# A nanobody against a DUF2258 domain-containing protein

An arginine on a helix stood out at this site on the target, a DUF2258 domain-containing protein from Nitrososphaerota: every CDR loop of the starting nanobody reached it. All structures and outcomes here were computed rather than measured, with each effect drawn from a comparison of predicted interfaces.

Target sequence: MPKLQTGTVIVGYYATKIRRALFAQNRELLKTGQLEASEVARAAGELNQKLYTALVEKLVLSKGDIVRVEIEYTVENSKIIWNFDSLKVGVYRRVDPDTVEAALKAIRQEKLQVEANG

Starting nanobody: QVQLQQSGGGLVQAGGSLRLSCAASGRTFSEEPMGWFRQAPGKEREFVGGIEDVGGYTTYADSVRGRFTISRDDAKATVYLQMNSLKPEDTAVYYCATPGLFFSYVYDGRGLIWGQGTQVTVSS

Co-folded model of the target and the binder:
Amino acid sequence: MPKLQTGTVIVGYYATKIRRALFAQNRELLKTGQLEASEVARAAGELNQKLYTALVEKLVLSKGDIVRVEIEYTVENSKIIWNFDSLKVGVYRRVDPDTVEAALKAIRQEKLQVEANG
Amino acid sequence: QVQLQQSGGGLVQAGGSLRLSCAASGRTFSEEPMGWFRQAPGKEREFVGGIEDVGGYTTYADSVRGRFTISRDDAKATVYLQMNSLKPEDTAVYYCATPGLFFSYVYDGRGLIWGQGTQVTVSS
């Protein structure tokens, strides 16, 4: 059973990654005419629209956050059929840059305090 | 942000040819599909054809298949619509389009970033 996987991708790119992967995985069927390019694009759009609802509308992720998507599908009668029961999505939010910088300042401040006490 | 600048178009006799251009400015054009649409007076905008970034696969509306050809030049960030054997019913404003963020489908007009439009008039 074919499986589409994005790996680690920013939210701002997931839709492009899914479309490109789906075309690449089905290149032989596209070449022989067993699938039409419009059907591959339609299927990618279907998945990407459902993911948009989950990732952008419900989870309110920013385009710099990280996702990983995997889902199985079949190709039957020149149609791509997603198995949504197999859909797995990993979601990773960035730590706020100011929080990161505050932690780094703690490291830098520890060094300065050692030097001032020396 | 991607912006699409169209050129070409004009008046041509039936049976003639025209080539439309759609140049992208901004970023990453070579990683996105591109579509062409048209709108005749009093009608809804309709899909004409599209080209994918991977493999260069093209799709055409039945009304233009065999007469229109889409190509892309990624070095110039430009997509072309070569229109041959033009008919009066091809008269319309032609628009190029590419998906906006989070969208990947160029065939039904949803979620697209649009060019400004180019008039094509085919006289009998």

Residues are numbered sequentially along each chain, not by an antibody scheme. The arginine, target R19, formed salt bridges with binder E32 in CDR1 and with E52 and D53 in CDR2. CDR2 also covered target F23, while CDR3 stretched from a hydrophobic patch around target Y14 and Y52 to the helix bearing A41 and R42. Each mutant was made from the best binder so far, called the reference, and compared with it.

## CDR3 and the patch around target Y52

Judged against the starting design, the CDR3 edits F102Y, F103H and G111H conferred improved predicted binding. Binder Y102 kept the old ring's contacts with target V11, Y14, Y52 and V56, though not with G12. Where F103 had only grazed target A15, H103 rested against target Y52, and H111 brushed target Q49 from a position that had made no lasting contact.

The added packing on target Y52 may have helped, but the edits came together and none could be credited alone. All were carried forward in the new reference.

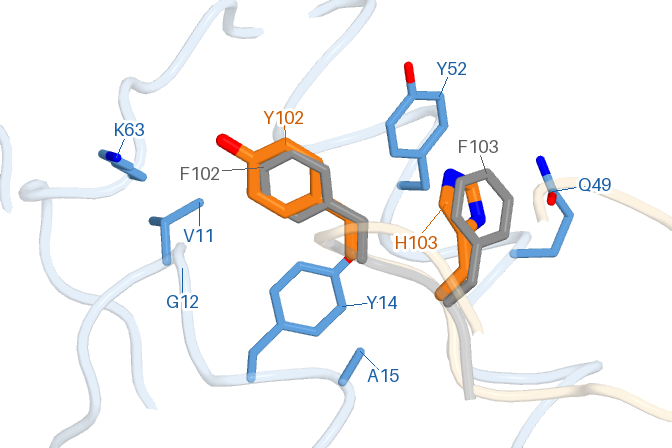
F102Y and F103H near target V11, Y14, A15 and Y52, with old side chains in gray, new ones in orange and target residues in blue. Dashes in these pictures mark polar contacts in a single prediction; the text goes by what most predictions agree on, which may be fewer bonds.

The CDR3 combination L101F, Y102S and Y105S was a predicted loss for binding. Binder F101 added target V11 to the leucine's contacts with G12 and K63. S102 hydrogen-bonded to the backbone of target V11 and still met Y14 and Y52, but no longer reached V56. S105 only skimmed target A41, where the tyrosine had covered A41 and R42. Trading large rings for serines probably cost more buried surface than the phenylalanine restored, and the reference was kept.

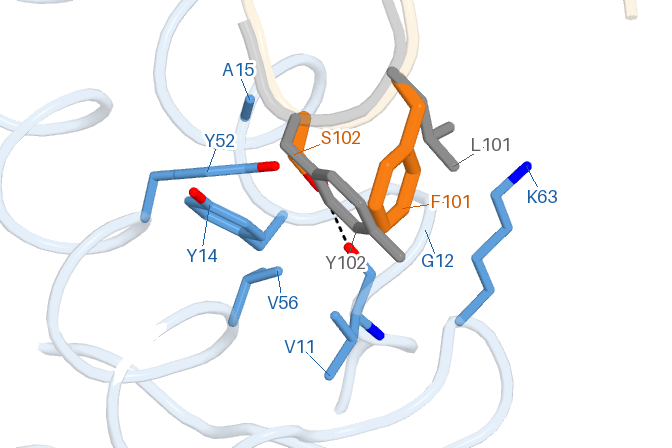
Y102S and L101F beside target V11, G12, Y14, Y52, V56 and K63.

## CDR2 along target R20 and F23

Taken alone, the D53Y mutant was predicted to bind less tightly than the reference. Binder D53 had formed salt bridges with target R19 and R20, whereas the tyrosine simply lay against R20. Binder E31 gained a salt bridge to target R20, and Y102 a backbone hydrogen bond to target Y14, but these apparently did not replace a carboxylate placed between the arginines. D53 stayed.

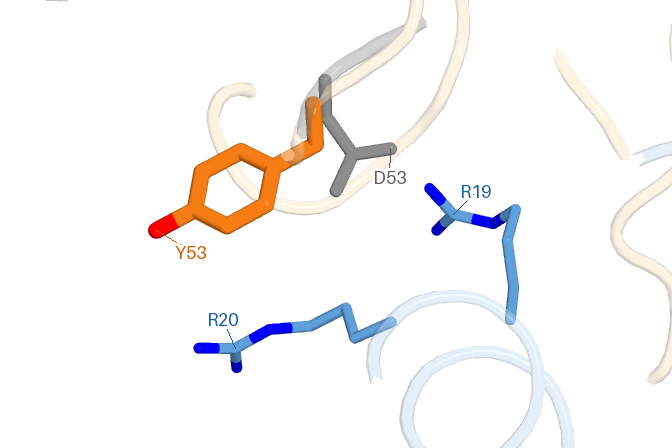
D53Y next to target R19 and R20.

After V54I and Y57S in CDR2, the binder was expected to hold the target far more loosely than the reference did. Binder V54 had packed against target R20 and F23, and Y57 against F23, L30 and A37. The mutant could not be placed reliably, so its contacts were unknown. Loss of the ring or crowding by the larger isoleucine could have been responsible, and neither edit was kept.

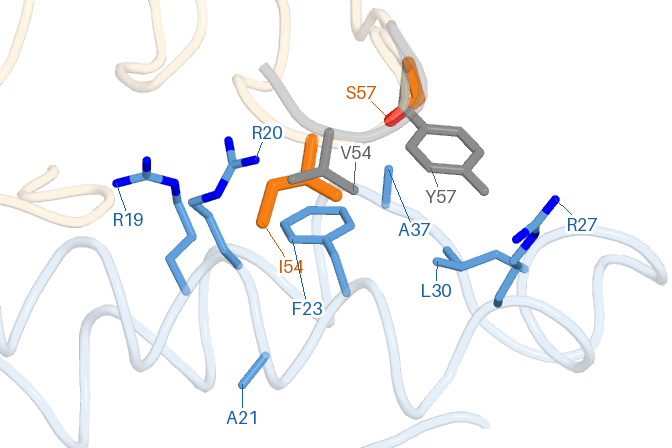
Y57S and V54I laid onto the earlier design's pose, near target R20, F23, L30 and A37.

## CDR3 away from the target surface

With V106I included, the binder was predicted to outbind the reference. Neither valine nor isoleucine at this CDR3 position made persistent contact with the target. Elsewhere, binder E31 began to pack against target R20, and Y107 left target S38. These shifts did not clearly explain the gain, although the extra methyl group may have adjusted the loop's own packing. I106 became part of the reference.

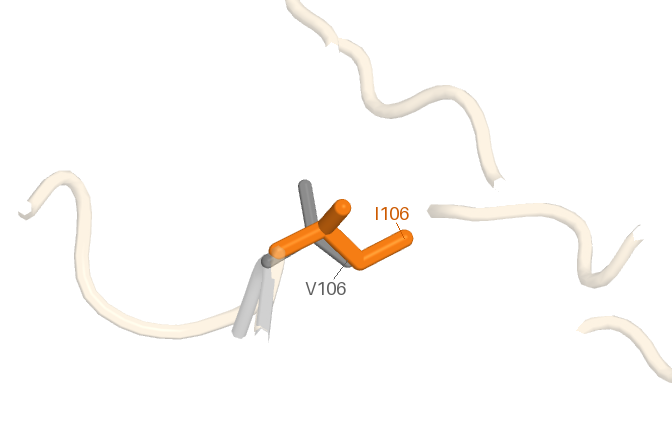
V106I, with no target residue close enough to be drawn.

## The loops around target R19 and R20

When P33D was applied to CDR1, predicted binding went down sharply. Binder P33 had packed against target R19, and the mutant gave no trustworthy pose. An acid near an arginine might seem attractive, but binder E32, E52 and D53 already surrounded this one. The aspartate may have crowded like charges together, or the loop may have needed proline's rigidity. The proline was retained.

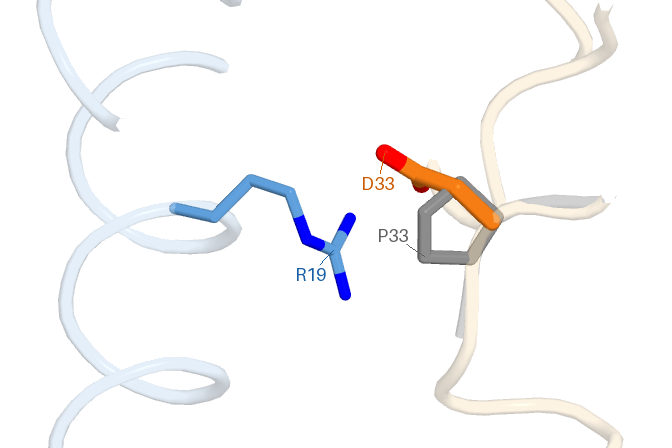
P33D laid onto the earlier design's pose, beside target R19.

Set against the reference, E32D in CDR1 with V54Q in CDR2 conferred greatly diminished binding in the prediction. Binder E32 had packed against and hydrogen-bonded to target T16 while forming a salt bridge with R19. D32, with the same charge but a shorter side chain, hardly reached R19. Q54 stayed on target R20 but lost the valine's contact with F23.

Binder E31 also lost its packing on target R20, while Y107 regained target S38 and H111 hydrogen-bonded to target Q49. Shorter reach and lost hydrophobic cover were both plausible causes, and the mutant was dropped.

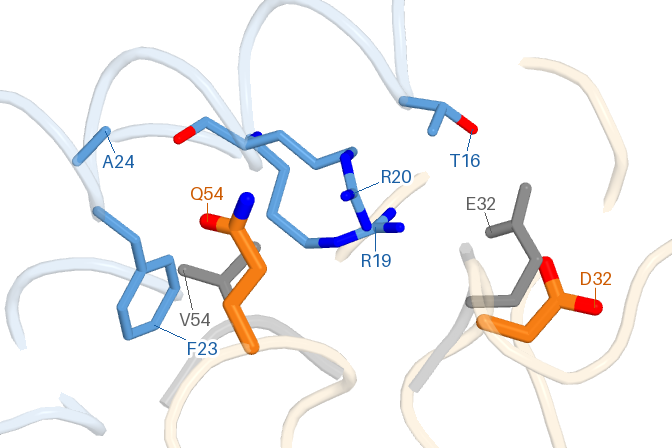
V54Q and E32D near target T16, R19, R20 and F23.

S30N in CDR1 with Y105L in CDR3 was a computed loss for binding. Binder N30 made a backbone hydrogen bond to target R20, which the serine had only brushed, but L105 did not sustain the tyrosine's contacts with target A41 and R42.

Binder T59 now met target S38, and Y107 met target G45 and E46. Meanwhile, binder E31 lost its hydrogen bond to target Y13 and its packing on R20, and E32 lost its hydrogen bond to target T16. Such scattered changes suggested that the binder had shifted at CDR1's expense. The reference stood.

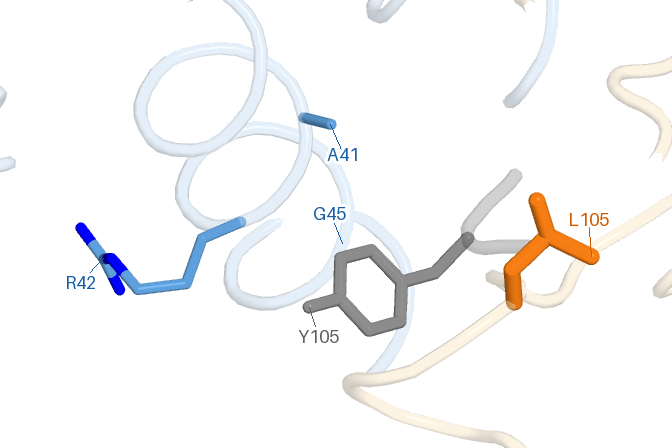
Y105L beside target A41, R42 and G45.

The CDR2 mutant carrying E52I and V54E was modelled as binding far less tightly than the reference. Binder I52 kept target F23 and added A41, but gave up the glutamate's salt bridge to R19. E54 formed a salt bridge with target R20 but lost the valine's packing on F23. Binder E31 also paired with target R20, while E32 lost its bridge to R19 and Y107 left target A41. Extra charge pairing at R20 seemed a poor exchange for the losses at R19, and both edits were discarded.

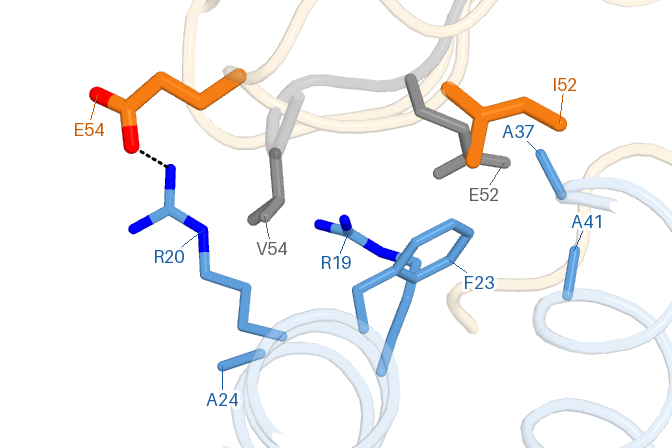
E52I and V54E among target R19, R20, F23 and A41.

## The flanks at target Y52, F23 and A41

After G56D in CDR2 and Y102L in CDR3, the binder's predicted hold was far looser than that of the reference. Binder G56 had made no regular contact, whereas Y102 had lain against target V11, Y14, Y52 and V56. No dependable pose emerged to show what replaced this. Leucine may have fitted the patch poorly, or CDR2 may have relied on glycine's backbone freedom. Neither edit went forward.

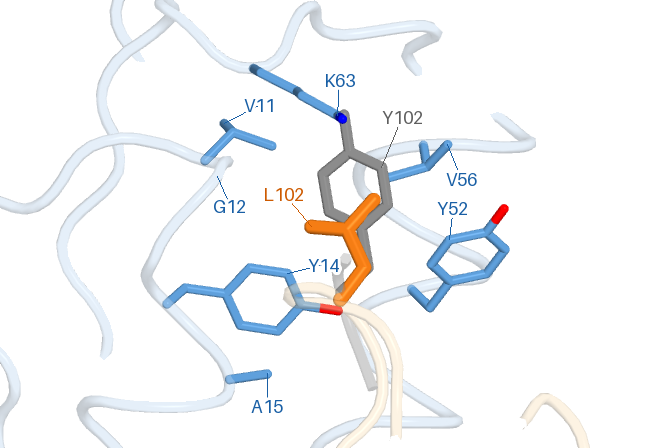
Y102L near target V11, Y14, Y52 and V56.

With Y57H in CDR2 and L101I and Y105D in CDR3, the binder was expected to underperform the reference. Each new side chain covered less of the target: H57 kept L30 but lost F23 and A37, I101 kept K63 but lost G12, and D105 kept A41 but lost R42. Binder S104 gained a hydrogen bond to the backbone of target G45, and Y107 picked up target A37 and S38. These additions apparently fell short, and the reference was unchanged.

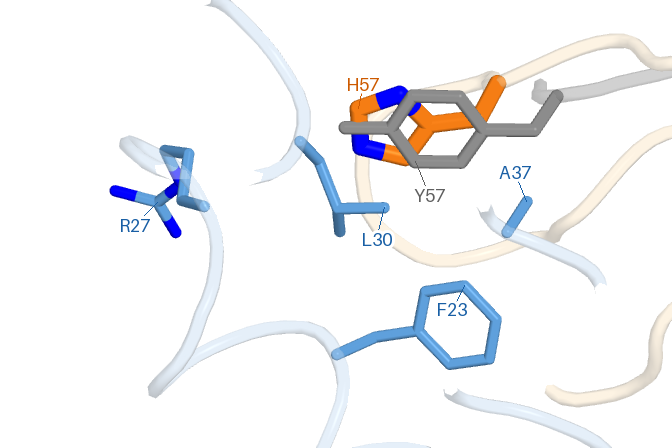
Y57H beside target F23, R27, L30 and A37.

When E31L in CDR1 was applied with the CDR3 reversions Y102F and H103F, computed binding fell steeply. Binder E31 had hydrogen-bonded to target Y13, packed against Y13 and R20, and made a backbone hydrogen bond to R19. L31 merely grazed the arginines.

Binder F102 kept the tyrosine's contacts and added target K63 and a backbone hydrogen bond to Y14, while F103 met target Y52 as the histidine had. The contacts therefore pointed toward position 31, though no mutant isolated it. All the edits were rejected.

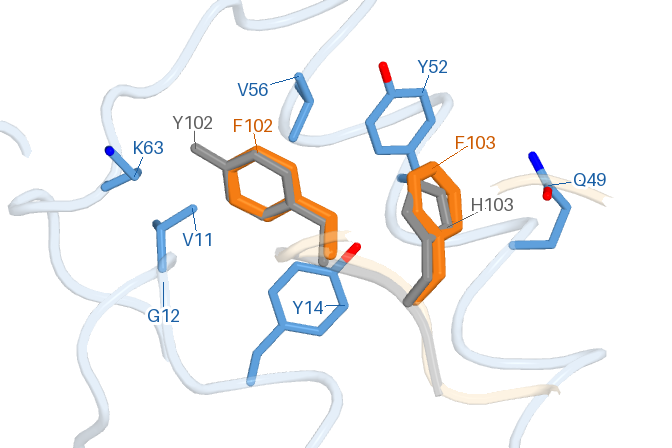
Y102F and H103F near target V11, Y14, Y52, V56 and K63.

Compared with the reference, Y105L and Y107R in CDR3 conferred diminished predicted binding. Binder L105 again failed to keep target A41 and R42, and R107 only skimmed target S38 where Y107 had rested on A41. Binder T59 gained target S38, E31 lost its hydrogen bond to target Y13 and its packing on R20, and V54 left target F23. The changes at T59 and E31 echoed the earlier Y105L mutant, hinting that Y105 helped seat the whole binder. The mutant was set aside.

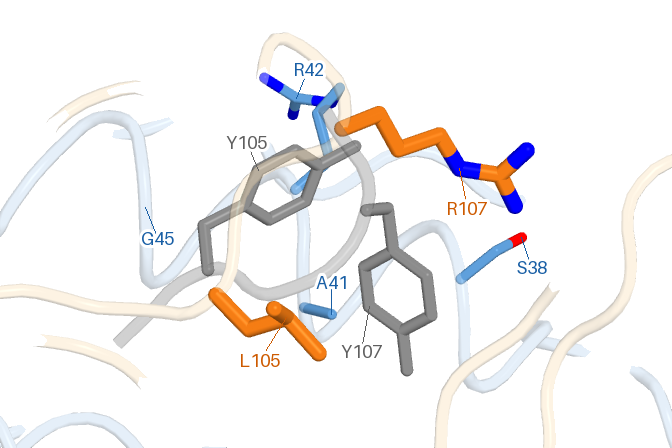
Y105L and Y107R along target S38, A41, R42 and G45.

The set E32Y, Y57I and Y105V, one edit in each CDR, was a modelled loss for binding. Binder Y32 preserved the hydrogen bond and packing at target T16 but could not form a salt bridge with R19, and binder E52 lost its own bridge to that arginine. I57 kept only target L30, and V105 made just glancing contact with target A41, R42 and G45. Binder Y107 regained target S38, but weaker charge pairing and thinner packing probably outweighed this. The reference remained.

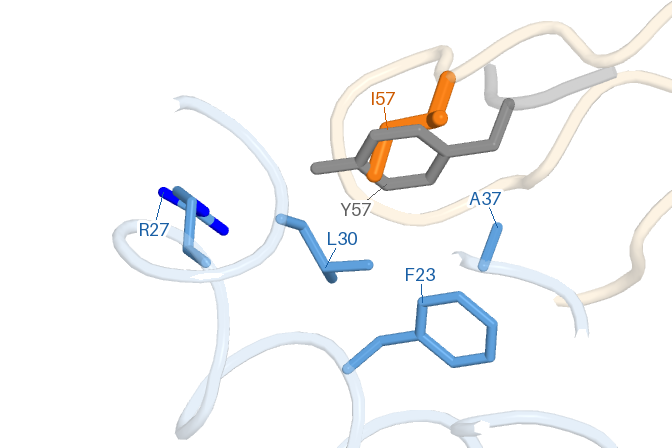
Y57I near target F23, R27, L30 and A37.

The CDR3 mutant with L101P and Y107K was predicted to bind far more tightly than the reference. Binder L101 had packed against target G12 and K63, and Y107 against target A41, yet neither replacement made lasting contact with the target. The contacts thus did not explain the gain. Proline may have steadied the backbone next to Y102, but its effect could not be separated from the lysine's. Both edits entered the reference.

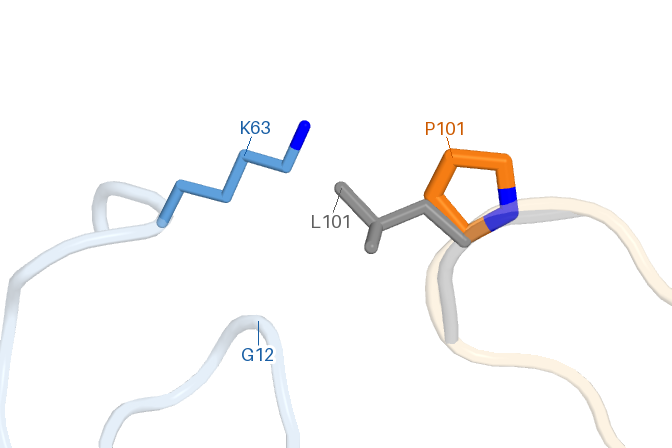
L101P beside target G12 and K63.

After Y57F in CDR2, the binder was expected to hold the target about as tightly as the reference did. Binder F57 kept target F23 and L30 and exchanged A37 for R27. This suggested that the tyrosine's hydroxyl contributed little, and Y57 was left in place.

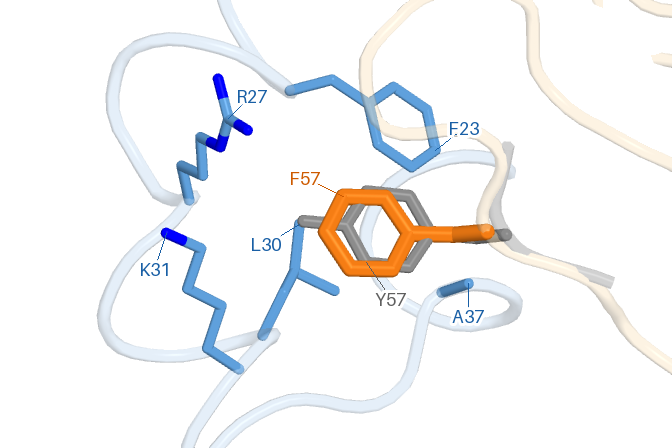
Y57F beside target F23, R27, L30, K31 and A37.

## The whole interface

The best design carried L101P, F102Y, F103H, V106I, Y107K and G111H, all in CDR3. Its predicted binding was far better than that of the start, and its interface was modelled with confidence.

Final nanobody: QVQLQQSGGGLVQAGGSLRLSCAASGRTFSEEPMGWFRQAPGKEREFVGGIEDVGGYTTYADSVRGRFTISRDDAKATVYLQMNSLKPEDTAVYYCATPGPYHSYIKDGRHLIWGQGTQVTVSS

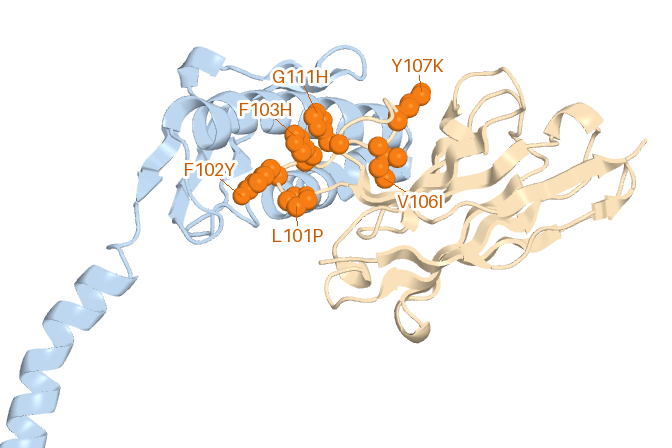
The whole final complex, with the target in pale blue, the binder in pale orange and side chains that differ from the start as orange spheres.

The predictions favored a binder that met target R19 and R20 with well-placed acids: glutamates at 32 and 52 and aspartate at 53, with E31 also reaching target Y13 and P33 lying against R19. Beside these, they favored valine at binder 54 and tyrosine or phenylalanine at 57 to cover target F23.

In CDR3, the favored arrangement put Y102 on the patch around target Y14 and Y52, H103 against Y52, S104 in a hydrogen bond with target N48, and Y105 over target A41 and R42. It also included I106 and the pair P101 and K107, none of which steadily touched the target.

The clearest edits to avoid were D53Y and P33D, each tested alone. On the less direct evidence of combined edits, the predictions also disfavored shortening or removing the acids around the arginines, replacing binder V54, and putting smaller side chains in place of the rings at 57, 102 and 105.